# Side-chain substitutions in a nanobody against a Deinococcus TetR-family regulator

A helical protein surface poses a mixed chemical problem: a binder must cover its nonpolar groups while compensating neighbouring polar and charged groups for the water they lose. The site examined here was such a surface, on a putative TetR-family transcriptional regulator from Deinococcus, and the binder was a nanobody (VHH).

Target sequence, possibly one domain of the protein: MPDKAETVNQILALAQNLVQERGFNAVSYGDISRQLGIRNASIHYYFPSKNDLGTALARHYRQRLEMQLNHISQNVASPAEQLEQYLQAYQTVVHEDGRICLCTVLAGEYNTLPVSMQQEVGAFFDLNESWLTQVMALGQSTGELHLNGTPQQAAEALLAALEGAMLLARSHSDLRRFHDIARRSVDALRAA

Starting nanobody sequence: QVQLVESGGGMVQPGGSLRLSCAASGFIFSIYAMHWVRRAPGKGPEWVSTIFPLFGARSYADSVEGRFTISRDNAKNTLYLQMNSLKPEDTALYYCAKSKSPDGPGENLYWGQGTQVTVSS

Folding the sequences together gives this model.
Amino acid sequence: MPDKAETVNQILALAQNLVQERGFNAVSYGDISRQLGIRNASIHYYFPSKNDLGTALARHYRQRLEMQLNHISQNVASPAEQLEQYLQAYQTVVHEDGRICLCTVLAGEYNTLPVSMQQEVGAFFDLNESWLTQVMALGQSTGELHLNGTPQQAAEALLAALEGAMLLARSHSDLRRFHDIARRSVDALRAA
Amino acid sequence: QVQLVESGGGMVQPGGSLRLSCAASGFIFSIYAMHWVRRAPGKGPEWVSTIFPLFGARSYADSVEGRFTISRDNAKNTLYLQMNSLKPEDTALYYCAKSKSPDGPGENLYWGQGTQVTVSS
């Protein structure tokens, strides 16, 4: 049955698409209400302020990534294959219309975000770094990955490369730029 | 109202390939886990593959791992299954299915009508 949780998820999904396209500051409740066919007052019922919506959006995005990273950890034994599925996750969020990872967009607006959103953006990157550090450490111990530096340093470097690749792909309207940079970055870690 | 319309089935020889499509409507496609399930003649439903929303984590039944690839295009509200190296055992009615909850497991699915895949010489 549709309920409060379903409506919240629908609002967050539409808000995510708009923020990925325009940035957080350029999205209004009117934009969302038109697409859902509901009144602004209905959105305010679930999210009393735009700051509440933005914080919930960033938190929801991080929580969904966390669930899928946990799925990879639990169901994929090979750290090299875990890394391949991580790469596929980023390939999924990069779109030919220029949309990229939500938290990459939000990081670009960081100084104008409310503190609660800043904290969720930070937590999102911490989640990625922590998970990748564990993959790098396991890969080093099994001999499947060959790191330049510590597991944490390798994780930070890969994450930075993927984030930068998304920005370059968006700026040049060229998805292949992301895919090529990401592939080279992961292949370098797998080379014997 | 949720609608899932499968297409792309047909007859193919062993070793051949097919690409199934599923047109989705009536819900926000991009936020739901999507699944392929098949029903061979005289058999119950068999889970084939799942793709999760947002970040696209994927999983496959052992019987199709390495031969089938699930994908989605959120802009077109379309789910795909690329089937390579087809075997007679892959003969089945293939269904597109949607999780009831956004991050949900393969339980409580909404189903399409299916598209027939027949692998025979």
């Amino acid at each position: 049955m549709p309920d409060k949780a379903e409506t919240v998820n629908q609002i967050l999904a539409l808000a995510q698409n708009l923020v990925q396209e325009r940035g957080f500051n350029a999205v209004s409740y009117g934009d969302i209400s038109r697409q859902l066919g509901i009144r602004n007052a209905s959105i305010h019922y679930y999210f009393p302020s735009k700051n509440d919506l933005g914080t919930a959006l960033a938190r929801h995005y991080r929580q969904r990534l966390e669930m899928q990273l946990n799925h990879i950890s639990q169901n994929v034994a090979s750290p090299a294959e875990q890394l391949e599925q991580y790469l596929q996750a980023y390939q999924t969020v990069v779109h030919e219309d220029g949309r990229i990872c939500l938290c990459t967009v939000l990081a670009g607006e960081y100084n104008t975000l409310p503190v609660s959103m800043q904290q969720e953006v930070g937590a999102f990157f911490d989640l990625n770094e922590s998970w990748l550090t564990q993959v790098m450490a396991l890969g080093q111990s099994t001999g499947e990955l060959h790191l330049n530096g510590t597991p944490q340093q390798a994780a930070e470097a890969l994450l930075a490369a993927l984030e930068g690749a998304m920005l370059l792909a968006r700026s040049h309207s060229d998805l292949r730029r992301f895919h090529d940079i990401a592939r080279r970055s992961v292949d370098a870690l797998r080379a014997a | 109202q949720v609608q899932l319309v499968e297409s792309g089935g047909g007859m193919v020889q062993p070793g051949g390939s097919l690409r199934l499509s599923c047109a989705a409507s009536g819900f926000i496609f991009s936020i739901y886990a999507m699944h392929w399930v098949r029903r061979a003649p005289g058999k119950g439903p068999e889970w084939v593959s799942t793709i999760f929303p947002l970040f696209g984590a994927r999983s496959y039944a052992d019987s199709v791992e390495g031969r089938f690839t699930i994908s989605r295009d959120n802009a077109k509200n379309t789910l795909y299954l690329q089937m390579n190296s087809l075997k007679p055992e892959d003969t089945a009615l293939y269904y597109c299915a949607k999780s009831k909850s956004p991050d949900g497991p393969g339980e409580n699915l909404y189903w399409g009508q299916g598209t027939q895949v027949t692998v025979s010489s």

All structures and all statements about binding came from computational prediction, with nothing measured. Residues were numbered sequentially along each chain, without an antibody numbering scheme. Each mutant was built on, and compared with, the best design up to that point, called the working design.

## 1. D103K

Our model suggested that D103K hindered recognition of the target. Asp103, in the binder's CDR3 loop, had formed a salt bridge with target Arg64 and rested against Met67. The mutant could not be placed reliably, but exchanging a carboxylate for a positive charge beside arginine plausibly turned attraction into repulsion. Asp103 was kept.

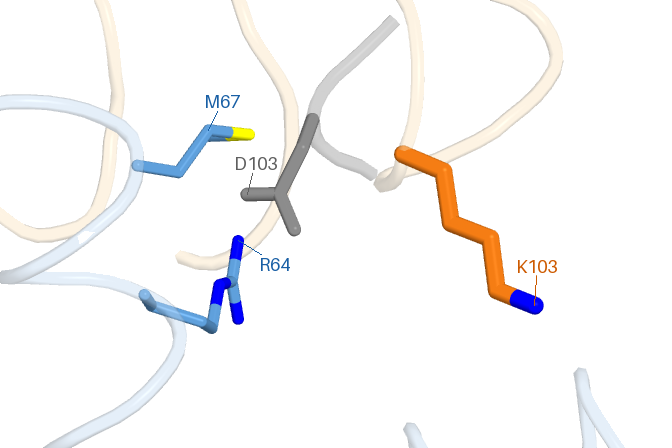
D103K is overlaid on the earlier pose near target Arg64 and Met67, with the old side chain gray, the new one orange and target residues blue. The close-ups each come from a single predicted structure, whose polar contacts are dashed; the text counts only contacts that most of the models share.

## 2. I31D and G56T

The I31D/G56T mutant's predicted affinity for the target decreased. In CDR1, Ile31 had touched target Ala13 and made a backbone hydrogen bond to Arg64; in CDR2, the Gly56 backbone had bonded to target Gln68. No dependable pose emerged. Burying a charge or restricting a flexible glycine could each have been responsible, and neither substitution was retained.

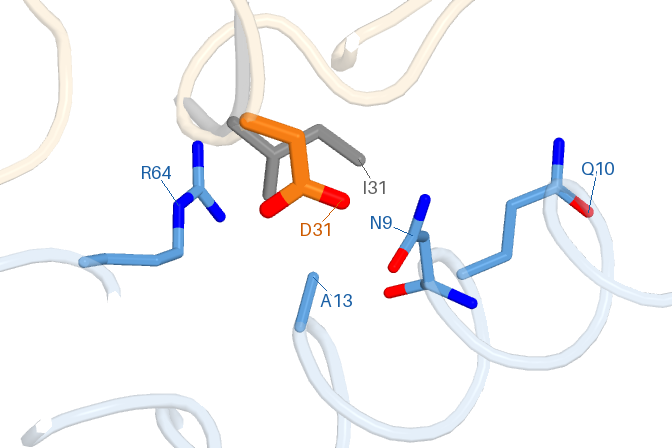
I31D is overlaid on the earlier pose near target Asn9, Gln10, Ala13 and Arg64.

## 3. I28T and L54F

For the I28T/L54F mutant, the computed affinity declined. Binder Ile28 had lain against target Gln10, and binder Leu54 against target Arg64. The mutant's placement was uncertain, and lost nonpolar surface at position 28 could not be separated from added bulk at 54. The starting sequence remained the working design.

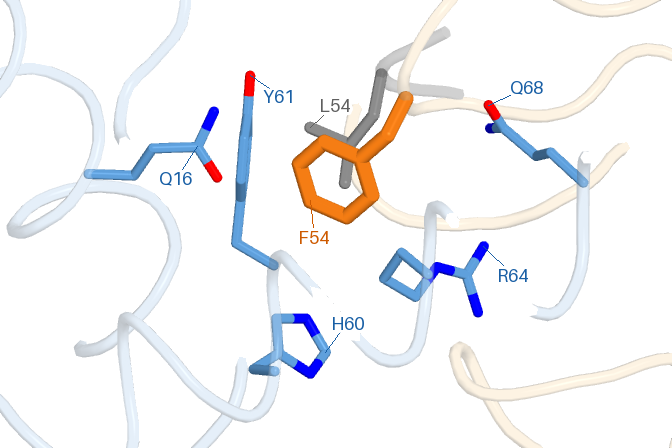
L54F is shown with target Gln16, His60, Tyr61, Arg64 and Gln68.

## 4. I28Y and I31F

The predicted outcome of I28Y with I31F was a gain in binding. Binder Tyr28 lay against target Ala13 and Leu14, whereas isoleucine had met Gln10. Binder Phe31 preserved the Ala13 contact and the backbone bond to Arg64, and additionally packed against target Asn9, Leu12, His60 and Arg64.

Elsewhere, binder Lys100 gained a salt bridge to target Asp3, while binder Tyr32 lost its hydrogen bond to Glu6. The aromatic rings probably covered the helices more fully, although their individual contributions were unresolved. Both were carried forward.

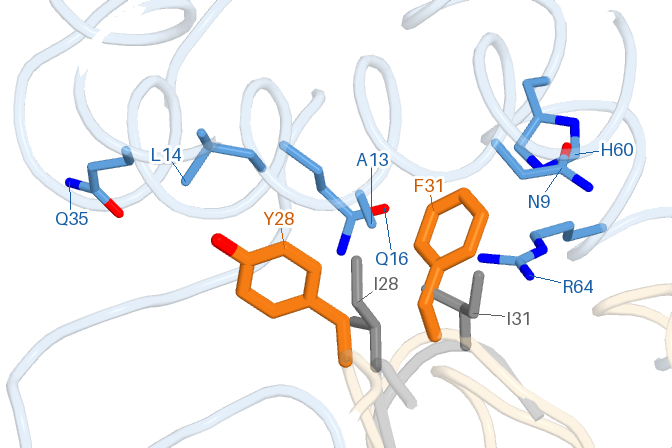
I28Y and I31F are shown with target Asn9, Ala13, Leu14, His60 and Arg64.

## 5. Y28R

Modelling suggested that Y28R severely hindered recognition. Binder Tyr28 had covered target Ala13 and Leu14, and the mutant gave no trustworthy pose. A flexible, charged side chain was presumably a poor match for this nonpolar patch. Tyr28 stayed.

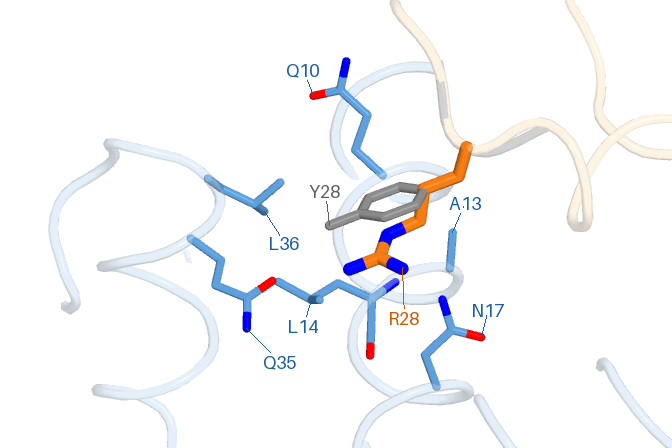
Y28R is overlaid on the earlier pose near target Gln10, Ala13, Leu14 and Asn17.

## 6. A57V

The A57V mutant's predicted affinity increased greatly. Like alanine, Val57 in CDR2 made a backbone hydrogen bond to target Gln68 and contacted Gln68 and His71, but it also reached Ile72. Binder Phe52 and Ser59 gained contact with target His71, and binder Leu54 with Gln16. Valine's short branches apparently filled available space without disturbing the backbone bond. It entered the working design.

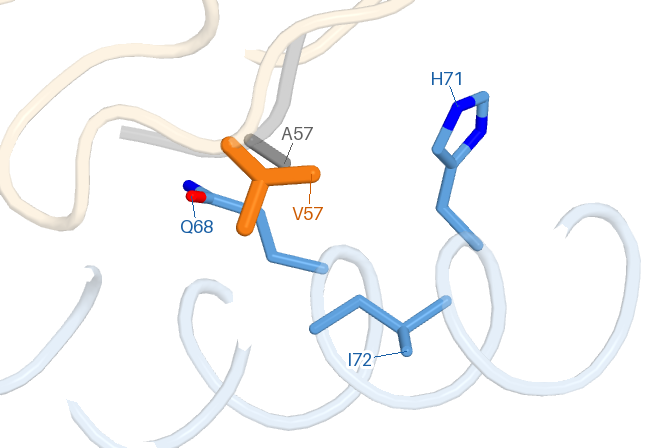
A57V is shown with target Gln68, His71 and Ile72.

## 7. F31M

For the F31M mutant, the modelled affinity declined. Binder Met31 retained target Ala13 and the backbone bond to Arg64, and touched His60, but gave up the ring's packing against Asn9, Leu12 and Arg64. A narrow, flexible chain seemed less able to span the two helices, and Phe31 was kept.

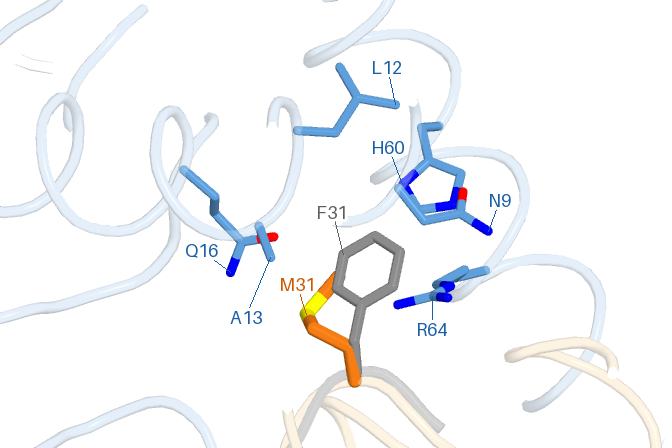
F31M is shown with target Asn9, Leu12, Ala13, His60 and Arg64.

## 8. D103Y

The computed outcome of D103Y was a large loss of binding. Binder Tyr103 settled against target His60 and Gln63, abandoning aspartate's salt bridge to Arg64 and its contact with Met67. The backbone bond from binder Phe31 to Arg64 also disappeared. The new aromatic packing probably could not replace the charge pair, and the substitution was dropped.

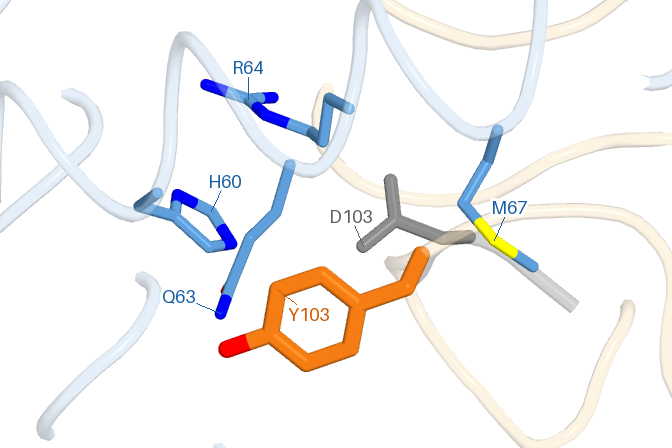
D103Y is shown with target His60, Gln63, Arg64 and Met67.

## 9. F31Q and D103W

Our model suggested that F31Q with D103W hindered recognition. Binder Gln31 touched target Ala13 and hydrogen-bonded to Arg64 but no longer reached Asn9 or Leu12. Binder Trp103 lay against target His60 and Arg64 without a salt bridge. Either change could have contributed, and the contacts did not clearly explain why the pair cost less than D103Y alone. Neither was kept.

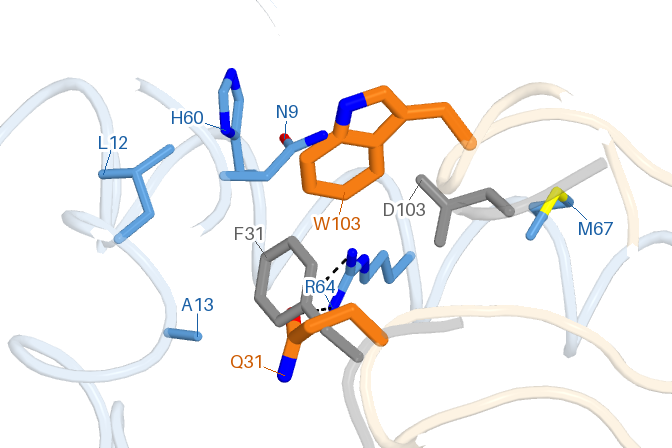
F31Q and D103W are shown with target Asn9, Leu12, Ala13, His60, Arg64 and Met67.

## 10. V57L

The V57L mutant's expected affinity decreased. Binder Leu57 still contacted target Gln68, His71 and Ile72, but its backbone bond to Gln68 was absent, and binder Phe52 lost contact with His71. The longer side chain may have displaced the loop from a position that alanine and valine both allowed. Val57 was retained.

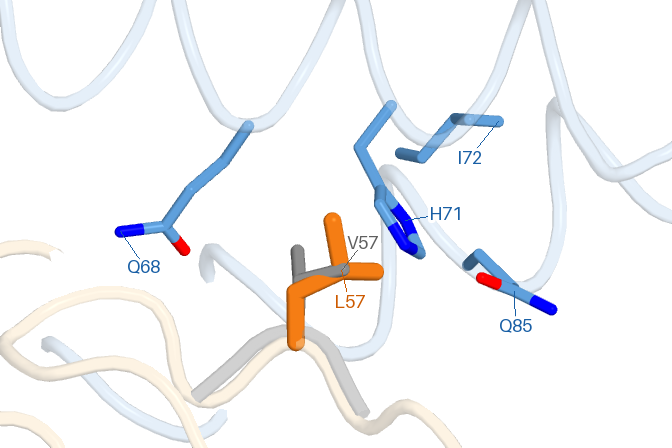
V57L is shown with target Gln68, His71, Ile72 and Gln85.

## 11. L54M

For the L54M mutant, the predicted affinity held steady. Binder Met54 met target Gln16, Tyr61 and Arg64 just as leucine had, consistent with an exchange between nonpolar chains of similar size. The working design was unchanged.

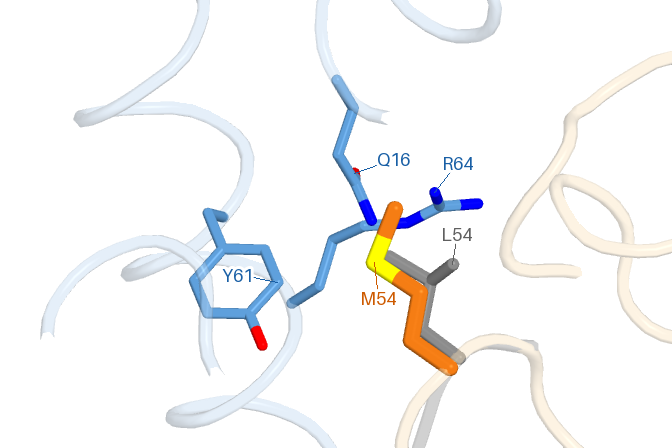
L54M is shown with target Gln16, Tyr61 and Arg64.

## 12. F55L

The modelled outcome of F55L was a loss of binding. In CDR2, Phe55 had sat among target Tyr61, Arg64, Leu65, Gln68 and Val93. Leucine kept Leu65 and Gln68 but traded the others for Leu69 and Ala89, adding backbone bonds to target Gln68 and Thr92. These bonds apparently did not compensate for the ring's fit, although contacts also changed elsewhere. Phe55 stayed.

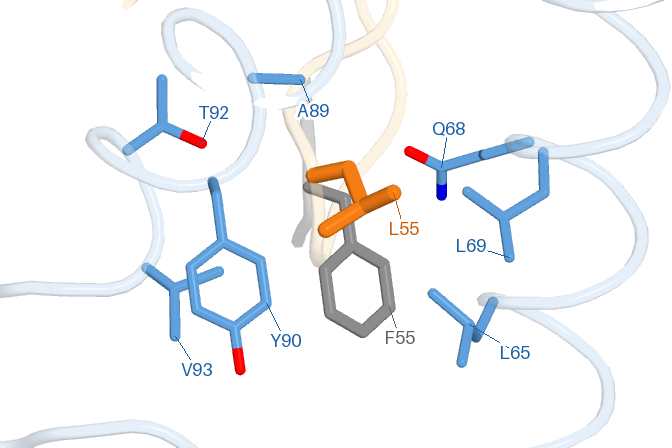
F55L is shown with target Leu65, Gln68, Leu69, Ala89, Thr92 and Val93.

## 13. P102Q

Modelling suggested that P102Q did not appreciably affect recognition. In CDR3, Pro102 had touched target Asn9, whereas glutamine contacted and hydrogen-bonded to His60. Meanwhile, binder Phe31 and Pro53 lost their interactions with target Arg64. The gains and losses may have cancelled, and proline was retained.

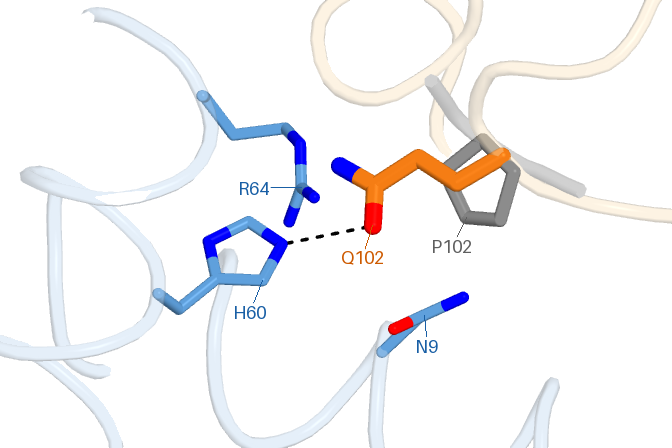
P102Q is shown with target Asn9, His60 and Arg64.

## 14. L54T

The L54T mutant's predicted affinity increased. Binder Thr54 stayed against target Tyr61 and exchanged leucine's packing with Gln16 and Arg64 for a hydrogen bond to Arg64. Binder Asp103 lost its packing against Arg64 but gained a hydrogen bond to target His60. A small polar residue probably suited the arginine's surroundings better than leucine or methionine did. Thr54 was carried forward.

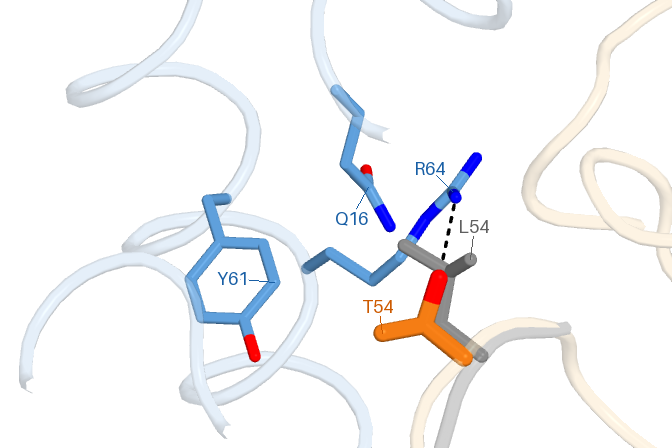
L54T is shown with target Gln16, Tyr61 and Arg64.

## 15. V57Q and K100R

For the V57Q/K100R mutant, the computed affinity declined sharply, and the nanobody shifted on the target. Binder Gln57 left target Gln68, His71 and Ile72, instead touching Met67 and hydrogen-bonding to Arg64. Binder Arg100 found no consistent partner, whereas lysine had paired with target Asp3. Losing either anchor could have prompted the shift, and both substitutions were discarded.

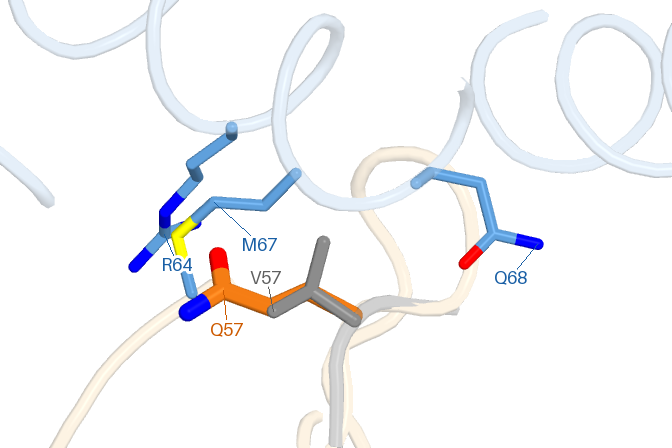
V57Q is shown with the old binder overlaid on the new pose, near target Arg64, Met67 and Gln68.

## 16. F31W

The predicted outcome of F31W was no real change in binding. Binder Trp31 reproduced phenylalanine's contacts, including the backbone bond to target Arg64, and added Gln16. A single ring seemed sufficient to cover the useful surface, and Phe31 was kept.

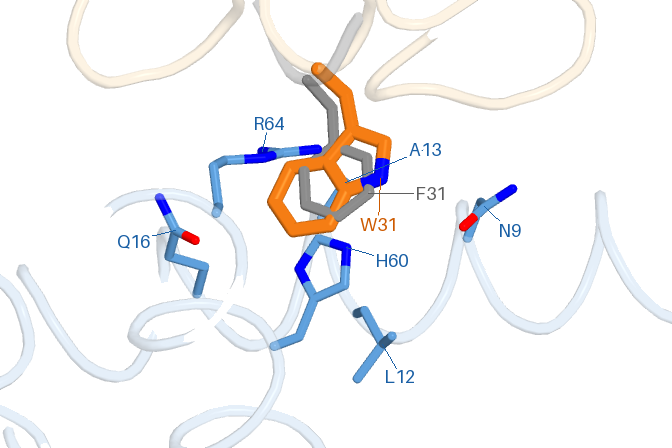
F31W is shown with target Asn9, Leu12, Ala13, Gln16, His60 and Arg64.

## The resulting design and the target's preferences

The best design overall carried I28Y, I31F, L54T and A57V. It was predicted to bind far better than the starting nanobody, with a confidently modelled interface.

Final nanobody sequence: QVQLVESGGGMVQPGGSLRLSCAASGFYFSFYAMHWVRRAPGKGPEWVSTIFPTFGVRSYADSVEGRFTISRDNAKNTLYLQMNSLKPEDTALYYCAKSKSPDGPGENLYWGQGTQVTVSS

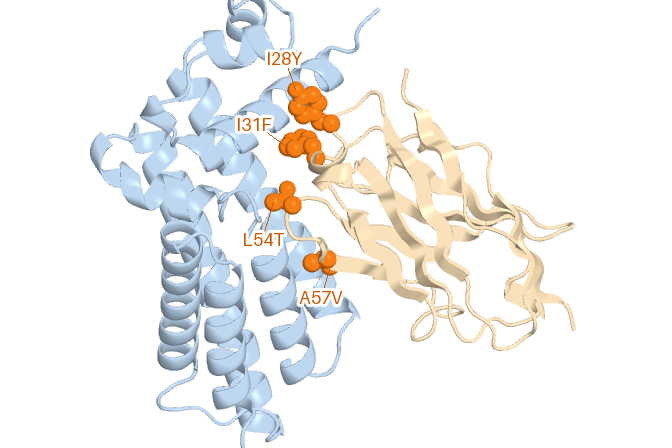
The whole final complex is shown with the target pale blue, the binder pale orange and the side chains differing from the start as orange spheres.

The predictions favored aromatic coverage of the target's helices: tyrosine at binder position 28 over Ala13, phenylalanine or tryptophan at 31 spanning Asn9, Leu12, Ala13, His60 and Arg64, and phenylalanine at 55 among Tyr61, Leu65 and Val93. At binder position 57 they favored valine, large enough to reach target Ile72 yet compatible with the backbone bond to Gln68.

Around target Arg64, the preferred binder residues were polar: aspartate at 103 for a salt bridge and threonine at 54 for a hydrogen bond. Binder position 102 tolerated proline or glutamine. Binder Lys100 paired with target Asp3, although its contribution was never isolated.

In the binder, the predictions argued against arginine at 28, smaller aliphatic replacements for the rings at 31 and 55, a longer chain at 57, and a positive or aromatic residue in place of Asp103.